Mutating a minibinder against a TPRKB-like protein

The starting design is a helical minibinder of 66 residues, set against the EKC/KEOPS complex subunit TPRKB-like protein from Ditrysia.

Target sequence: MVSTTQPKYQIIELDPDTNTKLKLYLFKNVQNVEMIRDNIIHGVWKCTGIKPGLIIDPFQVAVAANKAVLDEKRDAMVTRSVYTEILYNLSATKNISQSLLKFGIHKDMHILFCFLVTEDQDTSSEIIPKIEGEMCSMKDLSKFTSFEETKHVYKLNHLKGNERLLDLIVSKMATKAFVTH

Starting binder sequence: MTIEELKEWAKELAEKVSKLEDESEDAQDLREDAEEMKDVEHIAVNPADAEDMLNDIEERLKKLEQ

Predicted structure:
Amino acid sequence: MVSTTQPKYQIIELDPDTNTKLKLYLFKNVQNVEMIRDNIIHGVWKCTGIKPGLIIDPFQVAVAANKAVLDEKRDAMVTRSVYTEILYNLSATKNISQSLLKFGIHKDMHILFCFLVTEDQDTSSEIIPKIEGEMCSMKDLSKFTSFEETKHVYKLNHLKGNERLLDLIVSKMATKAFVTH
Amino acid sequence: MTIEELKEWAKELAEKVSKLEDESEDAQDLREDAEEMKDVEHIAVNPADAEDMLNDIEERLKKLEQ
């Protein structure tokens, strides 16, 4: 029955020119957030911790990560690391503080982990076993999404339903450079 | 900057922001963000990014004071 056992993580191919894959893990009820933060802060862990409540689809993260990897190659990043840049790129604003505070983990118990995997480097196998929490299937992401908070963050509060919400979010992410502030 | 210096800067900024009379959504967001930055050592970003965040909060404040 090996073929019926699906991995809980998800892999998304980024732009072929990046030679990078995005690898996503979803955890709930994480008990060691302080240790996780310390390792990310000090650069010991090469990953991004994202609040899953603001993510409606893995494609949001793929768009943000793809831009971060491309901008790292072009020396065009706004932030100091590609992993922080993913958080910045998820935001529809150019306010670094607002972007990182909204999307980055602080004392959160539910965490979407984001890894950039290349031919020579996949650190997730070392890091993921150290997470003290319940690994969830990425297919369950929408159960963690707060659609109302997500609409608020992207200034889409007036929408009555969720049809085309992902397209609108991605459009705001992609056109961010033309925002006045 | 050291974490301790960043904490002191965040406290000073939060105080300045608290004196803001603007009741707009942007001002309320800034008040929340400045208050959260007082807990800078528990935000999952490196110190150099935290410094950039505090600079950004100062710029957001200046924009609202215009």

The binder meets the target with its second and third helices and the loop between them. Its Asp33, Glu36, Met37, Ile43 and Met53 gather around the target's Leu101. The loop runs past the target's Arg37, Ile105, His106 and Lys107, while helix 3 stretches from the target's Arg80 to its Ser97 and Gln98.

All structures are computed, and each outcome comes from comparing modelled interfaces rather than from measurement. Every candidate carries one binder mutation and is judged against the incumbent, the best design so far.

Candidate 1. Changing alanine 48 to glutamate, in helix 3, is predicted to diminish binding sharply. Both side chains rest against the target's Arg80, but the acid forms no salt bridge with it. The binder's Asp56 even gains a hydrogen bond to the target's Asn95, so the contacts do not explain the drop.

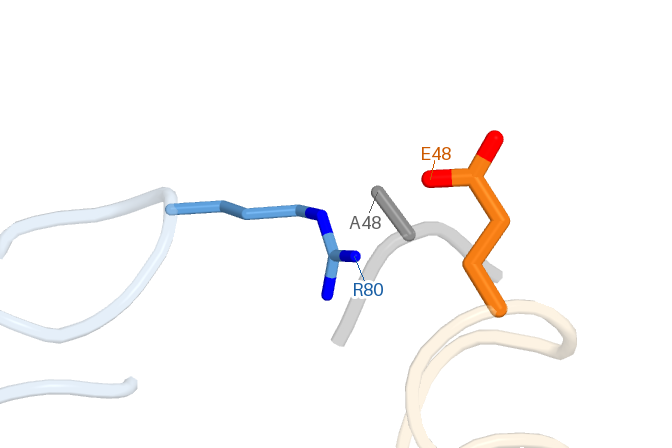
Alanine 48 to glutamate beside Arg80, with the old side chain in gray, the new one in orange and target residues in blue. Here and below, any dashes link polar atoms that lie close in one sampled model; the text goes by what most predictions agree on, which may be fewer bonds.

Candidate 2. With aspartate 52 to tryptophan, also in helix 3, predicted affinity falls steeply. The aspartate makes a salt bridge with the target's Arg80, whereas the mutant cannot be placed with confidence. Losing the charge, adding a bulky ring, or both could be responsible.

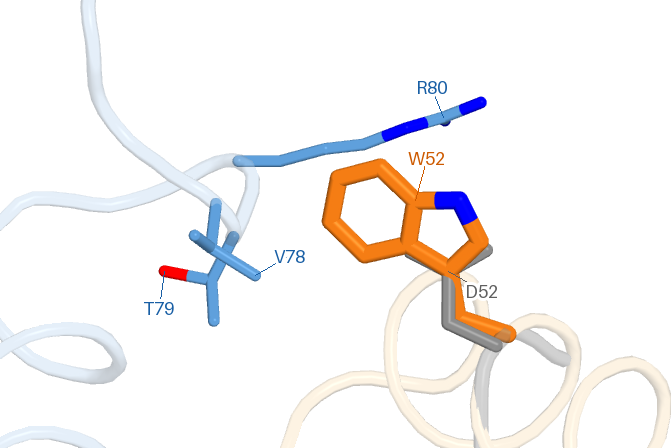
Aspartate 52 to tryptophan, with the target's Val78, Thr79 and Arg80.

Candidate 3. Arginine 60 to lysine, late in helix 3, scores far below the incumbent. The arginine hydrogen-bonds to the target's Ser97 and lies against Gln98; with lysine, no dependable binding arrangement emerges. Positive charge alone seems insufficient, perhaps because lysine lacks the reach and multiple donors of the guanidinium group.

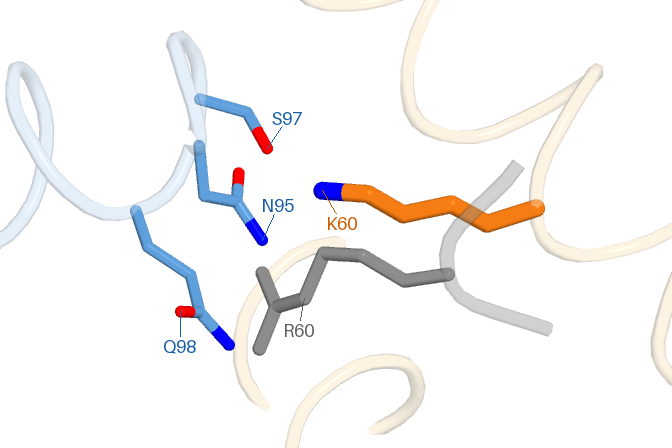
Arginine 60 to lysine, with the target's Asn95, Ser97 and Gln98.

Candidate 4. Mutating arginine 60 to glutamine is expected to hurt. Glutamine hydrogen-bonds to the target's Asn95 but gives up the contacts with Ser97 and Gln98. The shorter, neutral amide appears to be only a partial substitute.

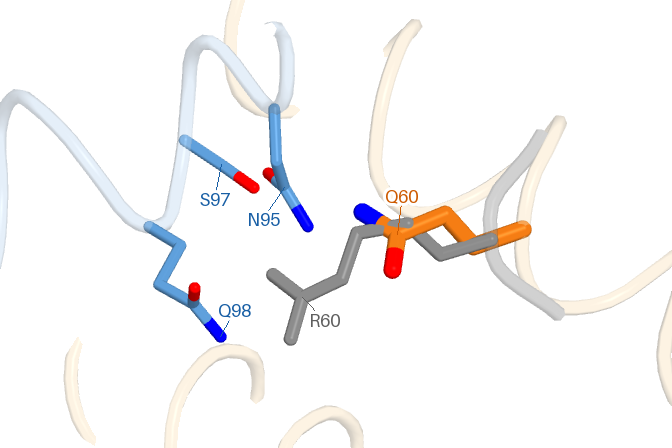
Arginine 60 to glutamine, near Asn95, Ser97 and Gln98 of the target.

Candidate 5. Glutamate 36 to threonine, in helix 2, is predicted to destabilize the complex severely. Glutamate leans on the target's Leu101 and hydrogen-bonds to His106, while the mutant's placement is uncertain. Threonine may be too short to do both jobs, and its branched side chain is less suited to a helix.

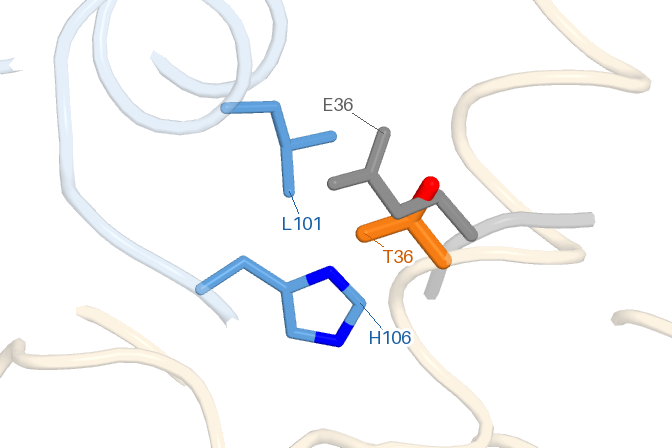
Glutamate 36 to threonine, with the target's Leu101 and His106.

Candidate 6. For aspartate 49 to glutamine, in helix 3, predicted affinity falls a long way. The aspartate sits against the target's Arg80 and Thr84, hydrogen-bonding to the backbone of the first and also to the second. The mutant yields no trustworthy complex, possibly because a longer side chain does not fit so close to the target.

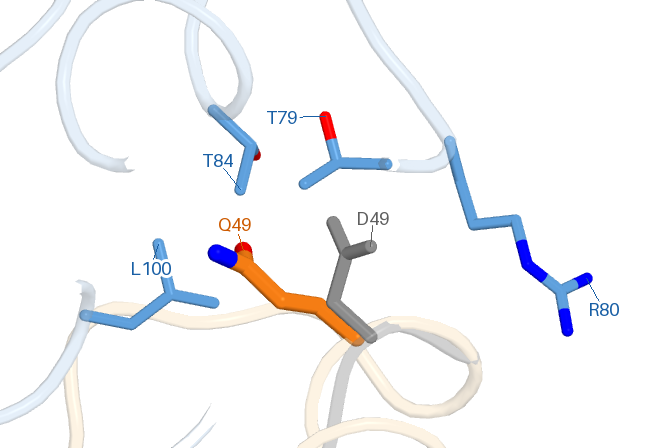
Aspartate 49 to glutamine, laid onto the earlier design's pose, with the target's Thr79, Arg80, Thr84 and Leu100.

Candidate 7. The mutation of glutamate 25 to leucine, in helix 2, scores below the incumbent. Glutamate only grazes the target's His152, and leucine finds no lasting partner. So faint a contact explains little, though a hydrophobic group may be ill suited to this edge of the interface.

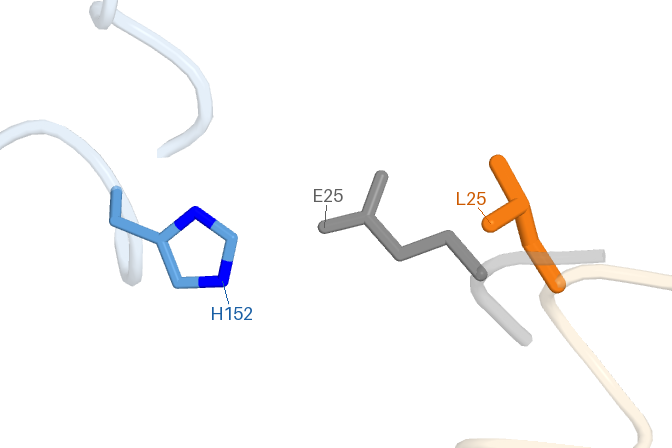
Glutamate 25 to leucine, with the target's His152.

Candidate 8. Aspartate 33 to proline is expected to hurt badly. The aspartate touches the target's Leu101 from within helix 2, and the proline version has no reliably modelled position on the target. Proline lacks a backbone NH and probably distorts the helix.

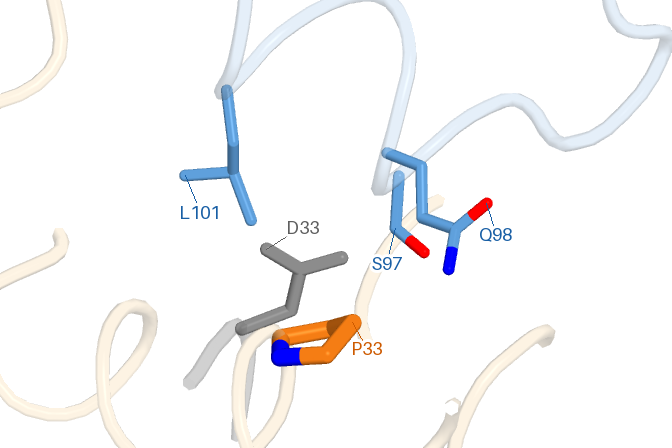
Aspartate 33 to proline, with the target's Ser97, Gln98 and Leu101.

Candidate 9. Glutamate 41 to asparagine, in the loop, scores about level with the incumbent. Glutamate merely brushes the target's Ile41, while the new residue makes a backbone hydrogen bond to Arg37 and a hydrogen bond to Asp38. The binder's Ala44 and Asp49 pick up contacts with the target's Ile40 and Thr79, respectively, but its Asp39 loses hold of the target's His106. Gains and losses seem to cancel, and the mutation is not kept.

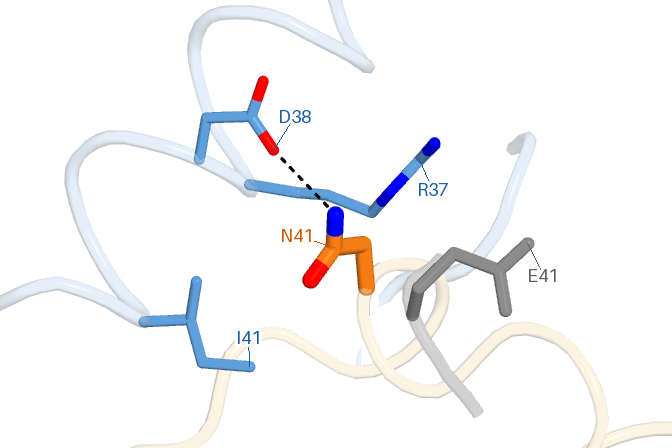
Glutamate 41 to asparagine, with the target's Arg37, Asp38 and Ile41.

Candidate 10. Alanine 48 to aspartate leaves predicted affinity essentially unchanged. Aspartate rests on the target's Arg80 as alanine does, while the binder's His42 and Ile43 lose contact with the target's Lys107 and Leu101, respectively. Set beside candidate 1, this suggests that length matters more than charge here. The starting design remains the incumbent.

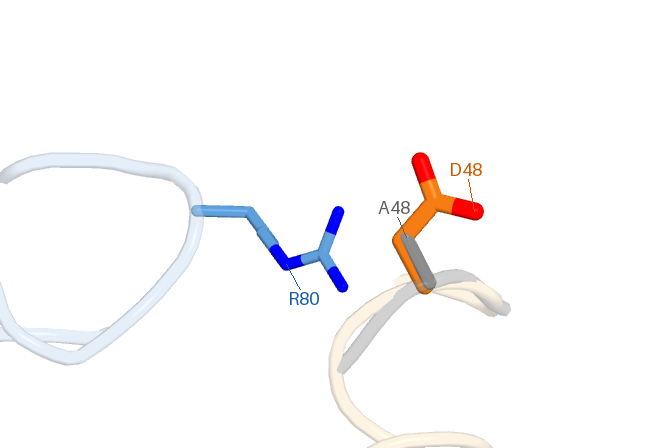
Alanine 48 to aspartate, next to the target's Arg80.

Candidate 11. Shortening glutamate 36 to aspartate is predicted to diminish binding. Aspartate touches the target's Leu101 and His106 but misses the hydrogen bond to the latter. In the binder's loop, Ala44 gains contact with the target's Ile40 yet loses its backbone hydrogen bond with Ile105; Asp39 no longer hydrogen-bonds to the target's His106, and Ile43 stops touching it. As with threonine, reach appears to be lacking.

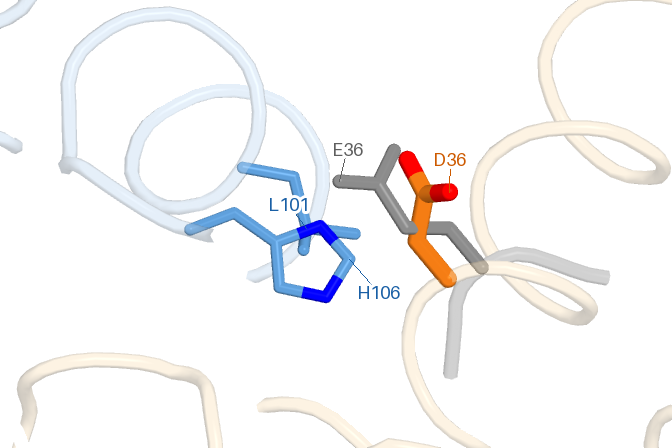
Glutamate 36 to aspartate, with Leu101 and His106 of the target.

Candidate 12. Aspartate 49 to threonine is predicted to boost binding greatly. Threonine gives up the aspartate's hydrogen bonds and only skims the target's Arg80 and Leu100, and the binder's Val45 loses contact with that leucine. The gains come along helix 2: Glu25 meets the target's Lys155, Asp29 hydrogen-bonds to its Gln98, and Glu32 forms a salt bridge with its Lys102. A compact, neutral side chain may let the binder settle differently, in a way the longer glutamine does not. This candidate becomes the incumbent.

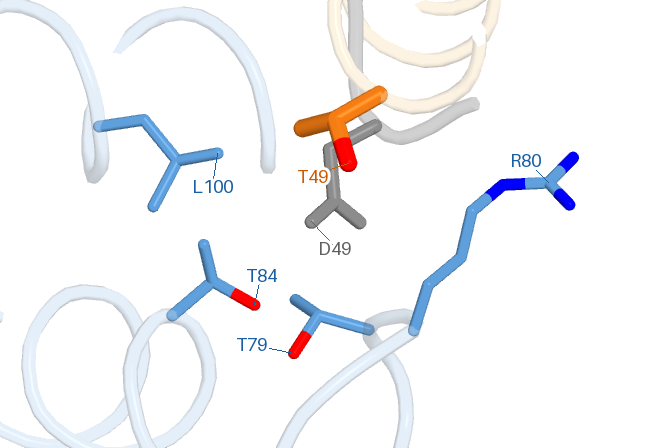
Aspartate 49 to threonine, with the target's Thr79, Arg80, Thr84 and Leu100.

Candidate 13. On the Thr49 background, arginine 60 to serine scores far below the incumbent. Arginine here lies against the target's Asn95 and hydrogen-bonds to Ser97, while the serine mutant's binding mode is unresolved. Serine is probably too short, which fits the idea from lysine and glutamine that this spot favors arginine's long, donor-rich side chain.

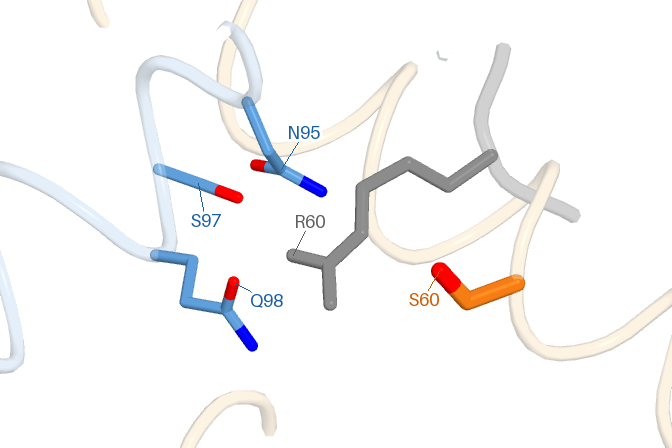
Arginine 60 to serine, with the target's Asn95, Ser97 and Gln98.

Candidate 14. With alanine 50 to lysine, in helix 3, predicted affinity rises. Alanine has no consistent target contact, and lysine only just reaches the target's Ile41. The binder's His42 gains packing and a backbone hydrogen bond with the target's Arg37, taking over that bond from the binder's Glu41, but leaves the target's Lys107. The binder's Glu36 also loses its hydrogen bond to the target's His106. These trades do not clearly account for the gain, which may be indirect. Lys50 joins Thr49 in the incumbent.

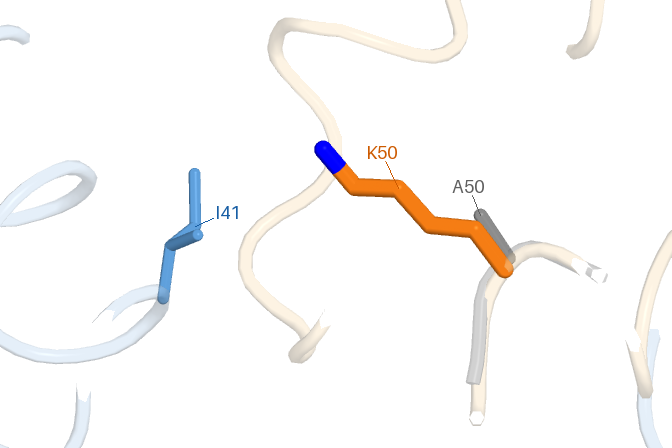
Alanine 50 to lysine, with the target's Ile41.

Candidate 15. Methionine 37 to leucine, in helix 2, is predicted to destabilize the complex strongly. Either residue contacts the target's Leu101, and the binder's Ala48 and Asp52 gain contacts with the target's Arg80. However, the binder's Glu25 parts from the target's Lys155, while its Asp29 and Asp56 lose hydrogen bonds to the target's Gln98 and Ile96 backbone, respectively. Branched leucine may shift the helices where flexible methionine adapts.

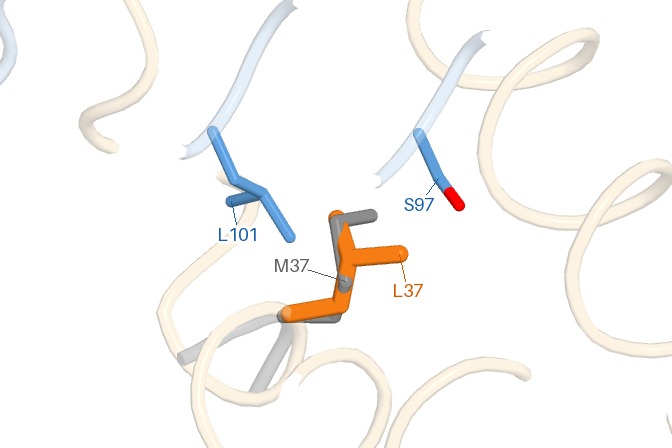
Methionine 37 to leucine, with the target's Ser97 and Leu101.

The best design overall is candidate 14, carrying aspartate 49 to threonine and alanine 50 to lysine. It scores far above the start, and its interface is predicted with confidence.

Final binder sequence: MTIEELKEWAKELAEKVSKLEDESEDAQDLREDAEEMKDVEHIAVNPATKEDMLNDIEERLKKLEQ

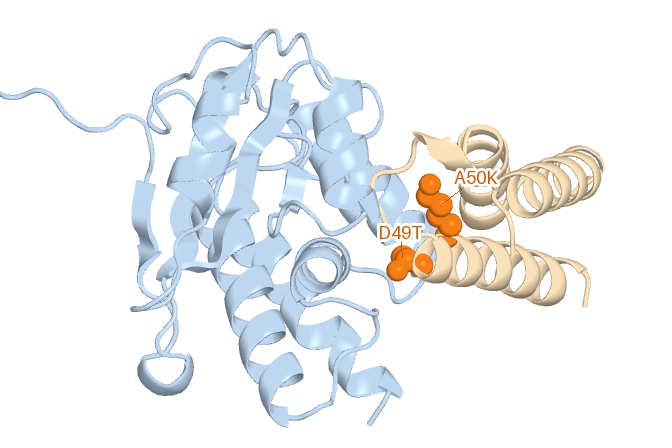
The whole final complex, with the target in pale blue, the binder in pale orange and the side chains that differ from the start as orange spheres.

The predictions favor a binder that surrounds the target's Leu101 with Met37, Ile43 and Met53, flanked by Asp33 and a full-length Glu36. Polar contacts ring this center. The binder's Asp56 and Arg60 hold the target's Asn95 to Ser97 stretch, and its His42 meets the target's Arg37. Binder acids pair with the target's basic residues: Glu25 and Asp29 with Lys155, Glu32 with Lys102, Asp39 with Lys107, and Asp52 with Arg80. Near that arginine, the models prefer compact binder residues, with alanine or aspartate at 48 and threonine at 49, while lysine is favored at 50.

The predictions argue against longer side chains at binder positions 48 and 49, tryptophan at 52, shorter residues at 36, proline at 33, and leucine at 25 or 37. At position 60, none of the replacements tried matches arginine, not even the similarly charged lysine.